# Substitutions in a nanobody against a Rhynchospora pubera GDSL esterase/lipase

Target, GDSL esterase/lipase from Rhynchospora pubera: MNLFSCYFFILFISCYGLAKTTTQNFTSIFSFGNSYTDTGNYQILAASAGSLNSNVEFPPYPYGSTFFGHPAGRFCDGRLTIDFIAKEYGLPFIQPSKEKNASFTQGANFAVAAAPAFPVEFFEKNGFVSYQLLRSSLDYQLAWFEEKKTSLCNTTAECIQYFGKSLFIFGEFGVNDYTLLLLAGKSVQDVTNSYAPQVVKLISEAVEVNLQLYIRALENKG

Starting nanobody, numbered sequentially along the chain: QVQLVESGGGLVQPGGSLRLSCAASGFIFRYYTMNWYRQVPGQGLEWVTSIFTASLTAYADSVKGRFTVSRDNPKSTVSLQMNSLKPEDTGVYYCMADNGYKRGDKHWGQGTQVTVSS

Structure prediction before any mutation:
């Protein structure tokens, strides 16, 4: 079964063109997105760039307070959708990929708060922002996945075996793109009719380029 | 093998037009951001324009409104229509392919000369 899941945060939501089966037993989760999915990467990257003091908890109270009792690197007051998905499959909470002291054999979270789907260079080169964006767009997240892959499997055959048991989650993406475009003076009609379809196409092509081999391997297990 | 072959350069008078083309082979063209750079005499390599995998575009301020980048994915070509050319547009124009989904995967053409002078 050649499935991947896309969903909105309100619902468990509809996949774009594919059905998810709850009987699939996944041994790892790899996730990409923005603040709706980020389990700690923004804090790590921003601290490294000198934007945050690394000794201060971020995001601050009340983030994390309803489940963790303290800030936990999440942009919500409890658990993210990704946290519930990991629990559903009997997996630990998915570690942020930038955490130096984590094991990633059961998955990694590449999502970063504020991340757009379009390359950050698109916004910068067009003058849609007056400042340098954090290097965190989908293309950077995919590059980090490629780097992490070498610690998880060493041959094409090993990678097919390993990632054939993995769940890949893309989303949320788009909100930060649309916000930046609107702030840059694009109309709502431009965003809706021109840019939003391109976000969807970009995500679809990213899956094809980087994951198609592993998705076909998952189908063949059936 | 990956190849990028630029064409369409030449000598043109100020105010004239040229259309550059870059023919690509050896990679899946639609996955690449296509870029034009130029080497201007007495200056370093200068970014001119990009057309991203989603066909979004960006232009250097010096060429906005005069240059138009386009791509034809079925034919694996990128084109640069250059209008209202000025002497400062003189240089060697390079096509560069940058994988939009695998950073660091870049390919360069050999360049084509554009000369704008009376």
């Amino acid at each position: 079964m050649n499935l991947f899941s896309c969903y909105f945060f309100i619902l468990f939501i509809s996949c774009y063109g594919l059905a998810k089966t709850t009987t699939q037993n996944f041994t790892s989760i790899f996730s990409f997105g923005n603040s709706y999915t980020d389990t700690g990467n923004y804090q790590i990257l921003a601290a490294s760039a000198g934007s945050l003091n690394s000794n201060v908890e971020f995001p601050p109270y009340p983030y994390g307070s309803t489940f963790f009792g303290h800030p936990a690197g999440r942009f919500c007051d409890g658990r993210l959708t990704i946290d519930f998905i990991a629990k559903e499959y009997g997996l630990p909470f998915i570690q942020p990929s930038k955490e130096k002291n984590a094991s990633f054999t059961q998955g990694a979270n590449f999502a970063v708060a504020a991340a757009p789907a379009f390359p950050v260079e698109f916004f910068e080169k067009n003058g849609f922002v007056s400042y340098q964006l954090l290097r965190s767009s989908l293309d950077y997240q995919l590059a980090w996945f490629e780097e992490k892959k070498t610690s998880l499997c060493n041959t094409t055959a090993e990678c097919i075996q390993y990632f054939g048991k993995s769940l890949f989650i893309f989303g949320e993406f788009g909100v930060n793109d649309y916000t930046l475009l609107l702030l840059a003076g694009k109309s709502v009609q431009d965003v809706t009719n021109s840019y939003a379809p391109q976000v969807v196409k970009l995500i679809s092509e990213a899956v094809e380029v980087n994951l198609q081999l592993y998705i076909r391997a998952l189908e063949n297990k059936g | 093998q990956v190849q990028l072959v630029e064409s369409g350069g030449g000598l043109v008078q100020p105010g004239g037009s040229l259309r550059l083309s870059c023919a690509a082979s050896g990679f899946i063209f639609r996955y690449y951001t296509m870029n034009w750079y130029r080497q201007v005499p007495g200056q370093g390599l200068e970014w001119v324009t990009s057309i991203f995998t989603a066909s979004l575009t960006a232009y250097a301020d010096s060429v906005k409104g005069r240059f138009t980048v386009s791509r034809d994915n079925p034919k694996s070509t990128v084109s640069l229509q250059m209008n209202s050319l000025k002497p400062e547009d003189t240089g060697v124009y390079y096509c560069m392919a940058d994988n939009g989904y695998k950073r660091g995967d870049k390919h360069w053409g050999q360049g084509t000369q554009v000369t704008v002078s009376s």

All structures and outcomes described here are computed predictions that no measurement has verified.

## Step 1: Y31T and F52L

In the starting binder, Y31 of CDR1 hydrogen-bonds to target E208 and rests on V209, while F52 of CDR2 lies against target P119 and F122. With both substitutions, the design ranks far worse than the start.

T31 makes no stable contact, whereas L52 still meets target P119 and F122. The pose shifts, separating binder L56 from target Q198 and costing binder Y101 its contact with target L202 and its hydrogen bond to E205. Shrinking two aromatic residues may unseat the binder, though their effects cannot be separated here.

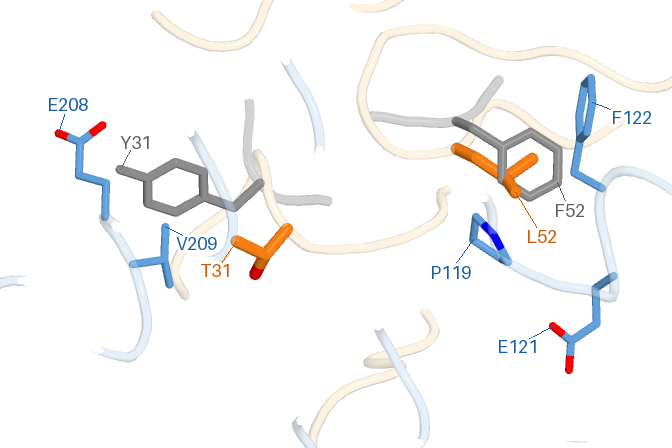
Y31T and F52L near target P119, E121, F122, E208 and V209, with old side chains in gray, new ones in orange and target residues in blue. In every panel, a dashed line is a polar contact in that particular model; the text goes by what most predictions agree on, which may be fewer bonds.

## Step 2: Y31L

Binder Y31, the partner of target E208 and V209, now changes alone to leucine. The ranking is essentially unchanged, and the starting design is retained.

L31 keeps the V209 contact but cannot hydrogen-bond to E208 through its side chain. Binder F52 gains target E121, while binder Y101 loses target L202 and E205. The tyrosine's hydrogen bond at position 31 appears dispensable.

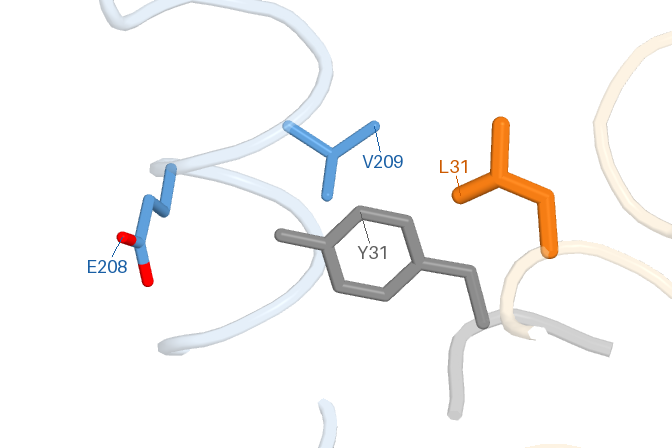
Y31L beside target E208 and V209.

## Step 3: A58S and G100N

Binder A58 in CDR2 sits against target K125, and G100 in CDR3 only grazes target D139. The pair ranks worse than the start and is dropped.

S58 keeps K125 and adds a hydrogen bond to target N126, while N100 remains marginal. Binder F52 trades target F122 for F118 and L202, binder A54 loses target Q198, and binder R30 gains a salt bridge to target E205. The rearrangement around CDR2 may outweigh the new polar contacts, but neither substitution can be blamed alone.

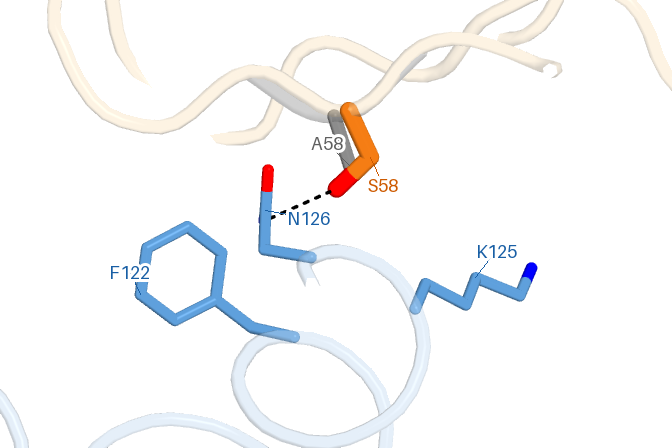
A58S with target F122, K125 and N126.

## Step 4: A58K

Lysine replaces binder A58, whose methyl group touches target K125. This variant ranks far worse than the starting design.

The model cannot place it reliably on the target, so no new contacts can be assigned. A long, positive side chain next to K125 probably brings both crowding and charge repulsion.

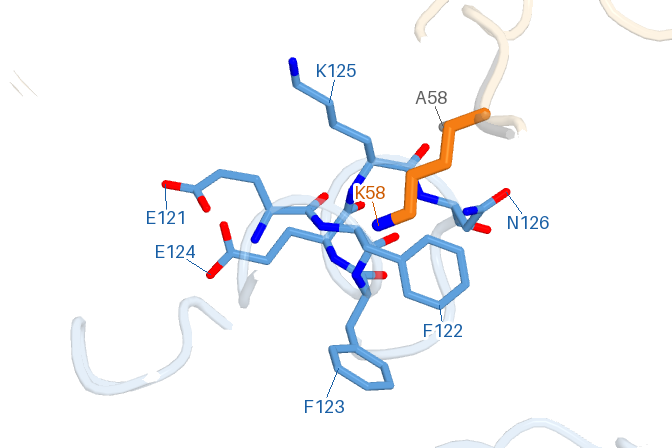
A58K superimposed on the earlier design's pose, with target residues E121 through N126.

## Step 5: F52W

Binder F52, lying on target P119 and F122, becomes tryptophan. The result ranks better and becomes the best design so far.

W52 preserves those contacts and also reaches target E121 and K125. The larger ring likely covers more of this patch, including the nonpolar stems of the charged side chains. That seems to outweigh the loss of the salt bridge between binder R103 and target E121.

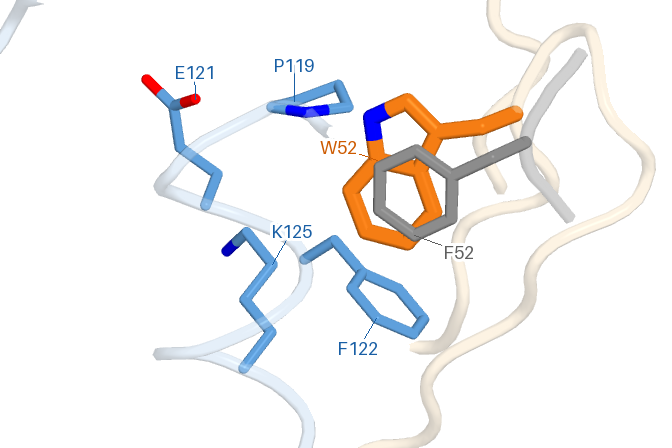
F52W among target P119, E121, F122 and K125.

## Step 6: S55N

In the F52W design, asparagine replaces CDR2 residue S55, which just brushes target Q198. This ranks better again, and S55N is carried forward.

N55 is equally peripheral. The contact changes occur in CDR3, where binder Y101 gains target D139 and loses L202, and binder R103 forms a salt bridge with D139. The contacts of N55 do not explain the gain, which may be an indirect effect of loop shape.

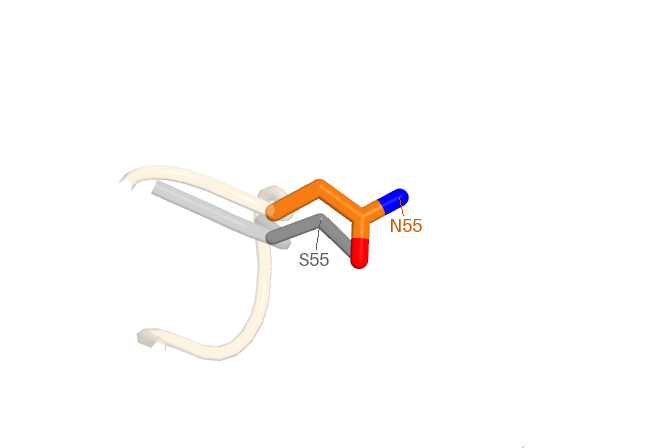
S55N, with no target residue near enough to be drawn.

## Step 7: A58G

Glycine removes the methyl group that binder A58 sets against target K125. Compared with the best design so far, the variant ranks worse.

G58 loses K125 and only skims target N126, and binder W52 loses target E121. Binder Y101 moves from target D139 and L142 to L202 and E205. Alanine probably fills a small space and restrains the backbone in a way that glycine cannot.

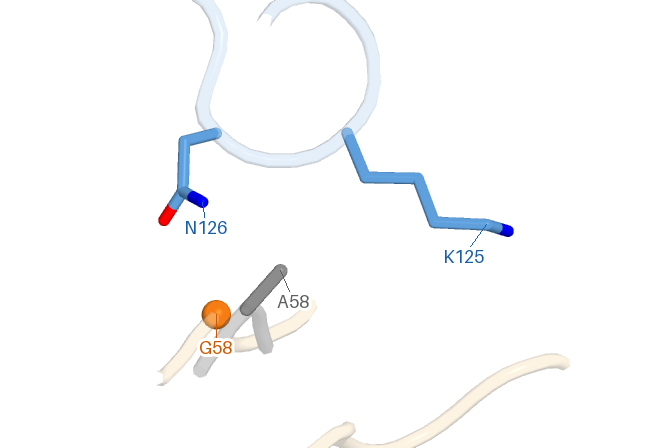
A58G next to target K125 and N126.

## Step 8: Y59R

Binder Y59 in CDR2 has only a glancing contact with target K125. Arginine here ranks worse, so the tyrosine stays.

R59 is just as weakly engaged. Binder R103 gains a hydrogen bond to target Y140 and contact with A143, while binder Y101 loses target D139. Positive charge near K125 may be unfavorable, but the contacts offer no clear explanation.

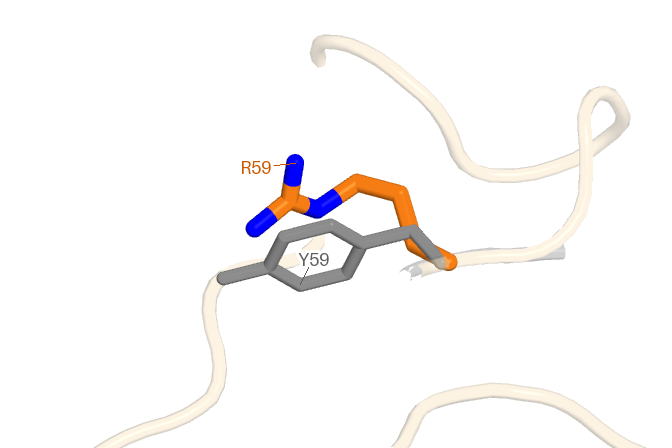
Y59R, with no target residue within drawing range.

## Step 9: L56E

Binder L56 in CDR2, nestled against target F118, F122 and Q198, becomes glutamate. The substitution ranks far worse than the best design so far.

E56 touches target F122 and Y195 and hydrogen-bonds to Y195 and Q198, but loses F118. Contacts also shift at binder Y31, A54 and Y101. The new hydrogen bonds probably fail to repay the cost of stripping water from a carboxylate beside aromatic rings.

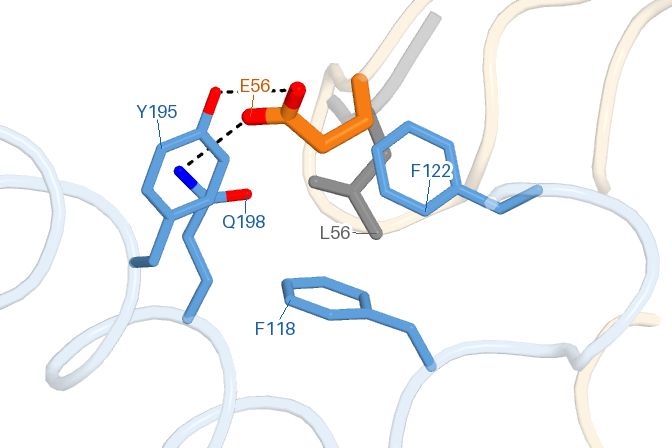
L56E with target F118, F122, Y195 and Q198.

## Step 10: Y31A and G100Q

At this stage, binder Y31 rests on target V209, and binder G100 lies at the fringe of target D139 and A143. Together the substitutions rank better, and both join F52W and S55N.

A31 retains only a faint contact with V209, and Q100 lightly brushes target P119, D139 and A143. Binder R30 now leans on V209, while binder Y101 loses target A206. These modest changes do not clearly account for the gain, and neither substitution can be credited alone.

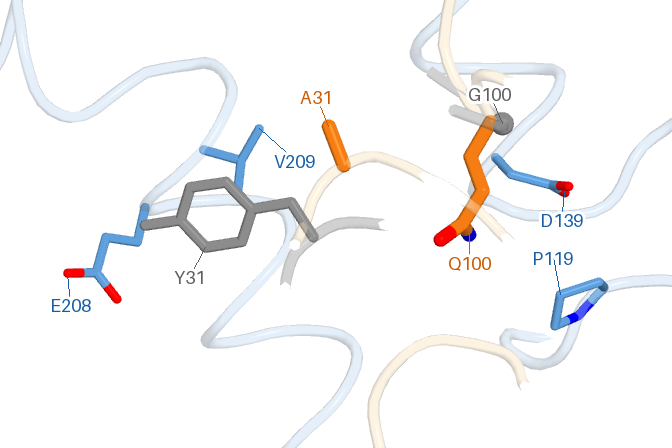
Y31A and G100Q with target P119, D139, E208 and V209.

## Step 11: S50P and L56R

Both positions are in CDR2, where binder S50 scarcely reaches target K125 and binder L56 lies against target F118 and F122. The double substitution ranks far worse and is discarded.

No dependable bound arrangement is predicted. Proline may distort the strand leading to binder W52, and arginine puts charge on a hydrophobic patch, as glutamate does in step 9. Either or both could be responsible.

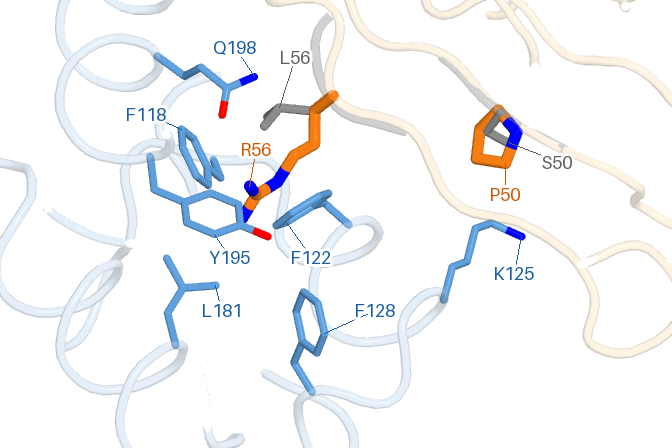
S50P and L56R superimposed on the earlier design's pose, with target residues including F118, F122, K125, Y195 and Q198.

## Step 12: K102Y

Tyrosine replaces binder K102, a CDR3 residue in slight contact with target A143. The variant ranks level with the best design so far and is not adopted.

Y102 finds no lasting partner on the target, suggesting that this side chain contributes little to the interface.

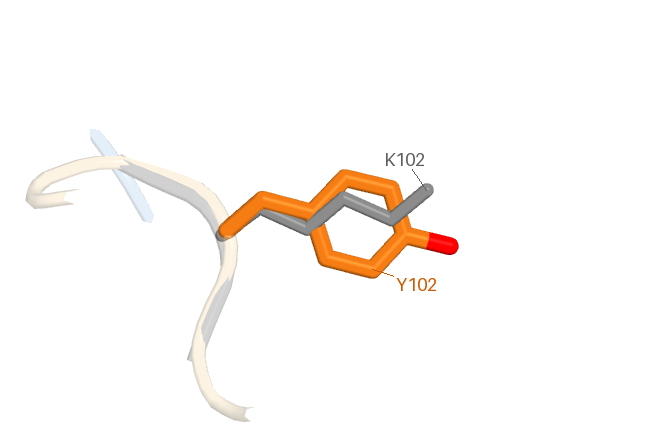
K102Y, with no target residue close enough to show.

## Step 13: T57I

Binder T57 in CDR2 hydrogen-bonds through its backbone to target N126. Isoleucine leaves the ranking about the same, and T57 is kept.

I57 makes the same bond. A main-chain interaction likely tolerates this exchange of one β-branched side chain for another.

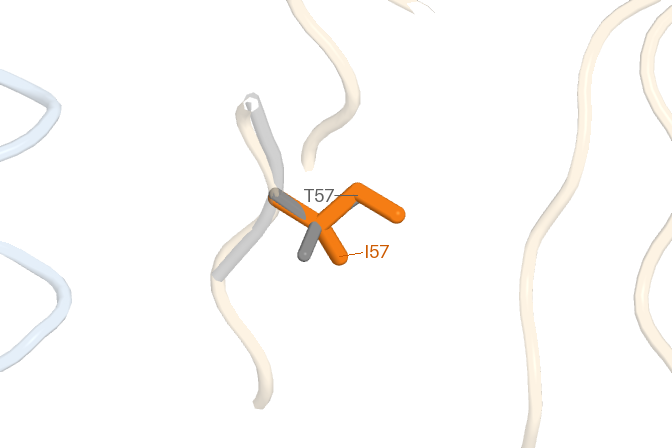
T57I, shown without target residues.

## Step 14: Y59Q

Binder Y59, at the edge of target K125, changes this time to glutamine. The design ranks about the same, and Y59 remains.

Q59 has no persistent target contact. The aromatic ring thus seems unnecessary, and the penalty in step 8 more likely comes from introducing arginine than from removing tyrosine.

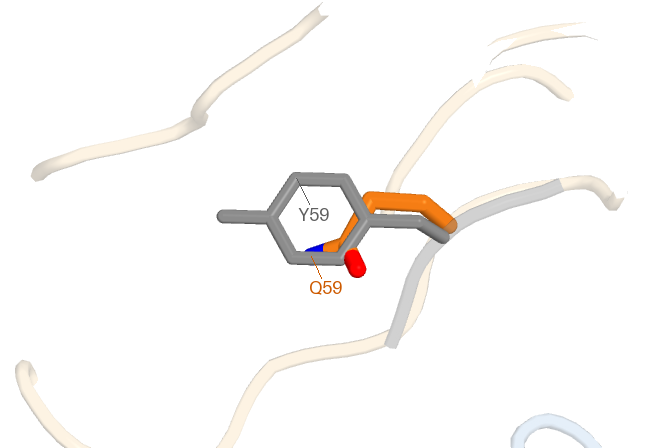
Y59Q, with no target residue near enough to appear.

## Step 15: R30K

Binder R30 in CDR1 forms a salt bridge with target E208 and lies along E208 and V209. Lysine ranks neither clearly better nor worse, so arginine is retained.

K30 preserves the salt bridge and the V209 contact, suggesting that either long, positive side chain serves here.

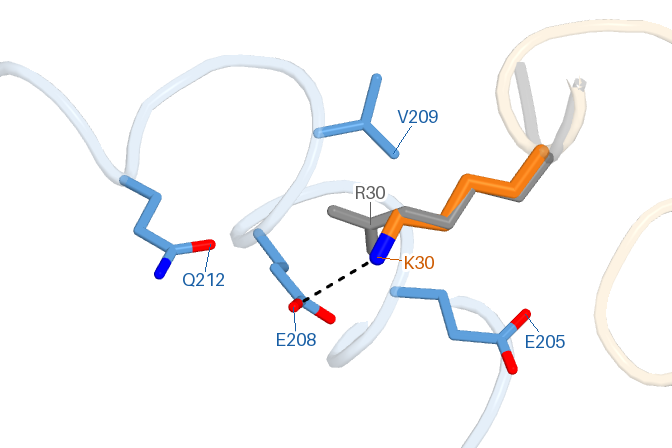
R30K near target E205, E208, V209 and Q212.

## Final design

The best design overall carries Y31A, F52W, S55N and G100Q. It ranks far better than the start, and its interface is predicted with confidence.

Final sequence: QVQLVESGGGLVQPGGSLRLSCAASGFIFRAYTMNWYRQVPGQGLEWVTSIWTANLTAYADSVKGRFTVSRDNPKSTVSLQMNSLKPEDTGVYYCMADNQYKRGDKHWGQGTQVTVSS

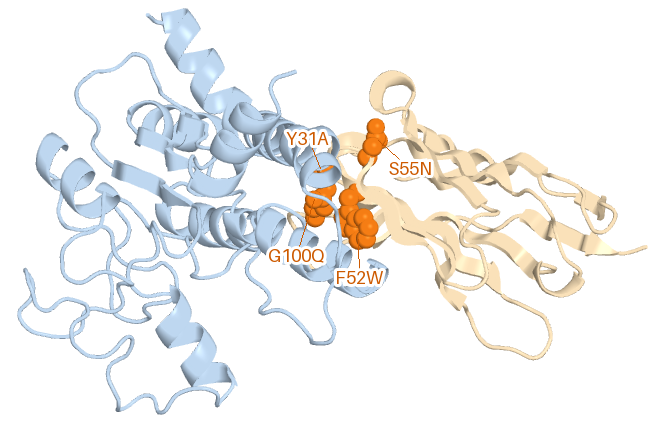
The final complex, with the target in pale blue, the binder in pale orange and side chains that differ from the start as orange spheres.

## What the predictions favor

The predictions favor a hydrophobic CDR2 against target F118, P119 and F122. Binder position 52 does best with tryptophan, and position 56 with nonpolar leucine. Alanine suits position 58, which flanks target K125 together with framework residue W47. The backbones of binder A54 and T57 add hydrogen bonds to target Q198 and N126, respectively.

Around this core, arginine or lysine at binder position 30 pairs with target E208. In CDR3, aromatic Y101 lies against target D139, L142, V209 and N210, while binder R103 forms a salt bridge with target E121 and a hydrogen bond with Y140. Neither CDR3 residue is varied, so their importance is inferred from contacts alone. N55 and the A31/Q100 pair are favored despite little direct contact, and positions 57, 59 and 102 tolerate some change.

The predictions argue against charge at binder position 56, positive residues at 58 or 59 near target K125, and glycine at 58. Leucine at 52, serine at 58 and proline at 50 are also suspect, although each appears only alongside another substitution. Extra hydrogen bonds are not expected to make up for disturbed packing on the target's aromatic patch.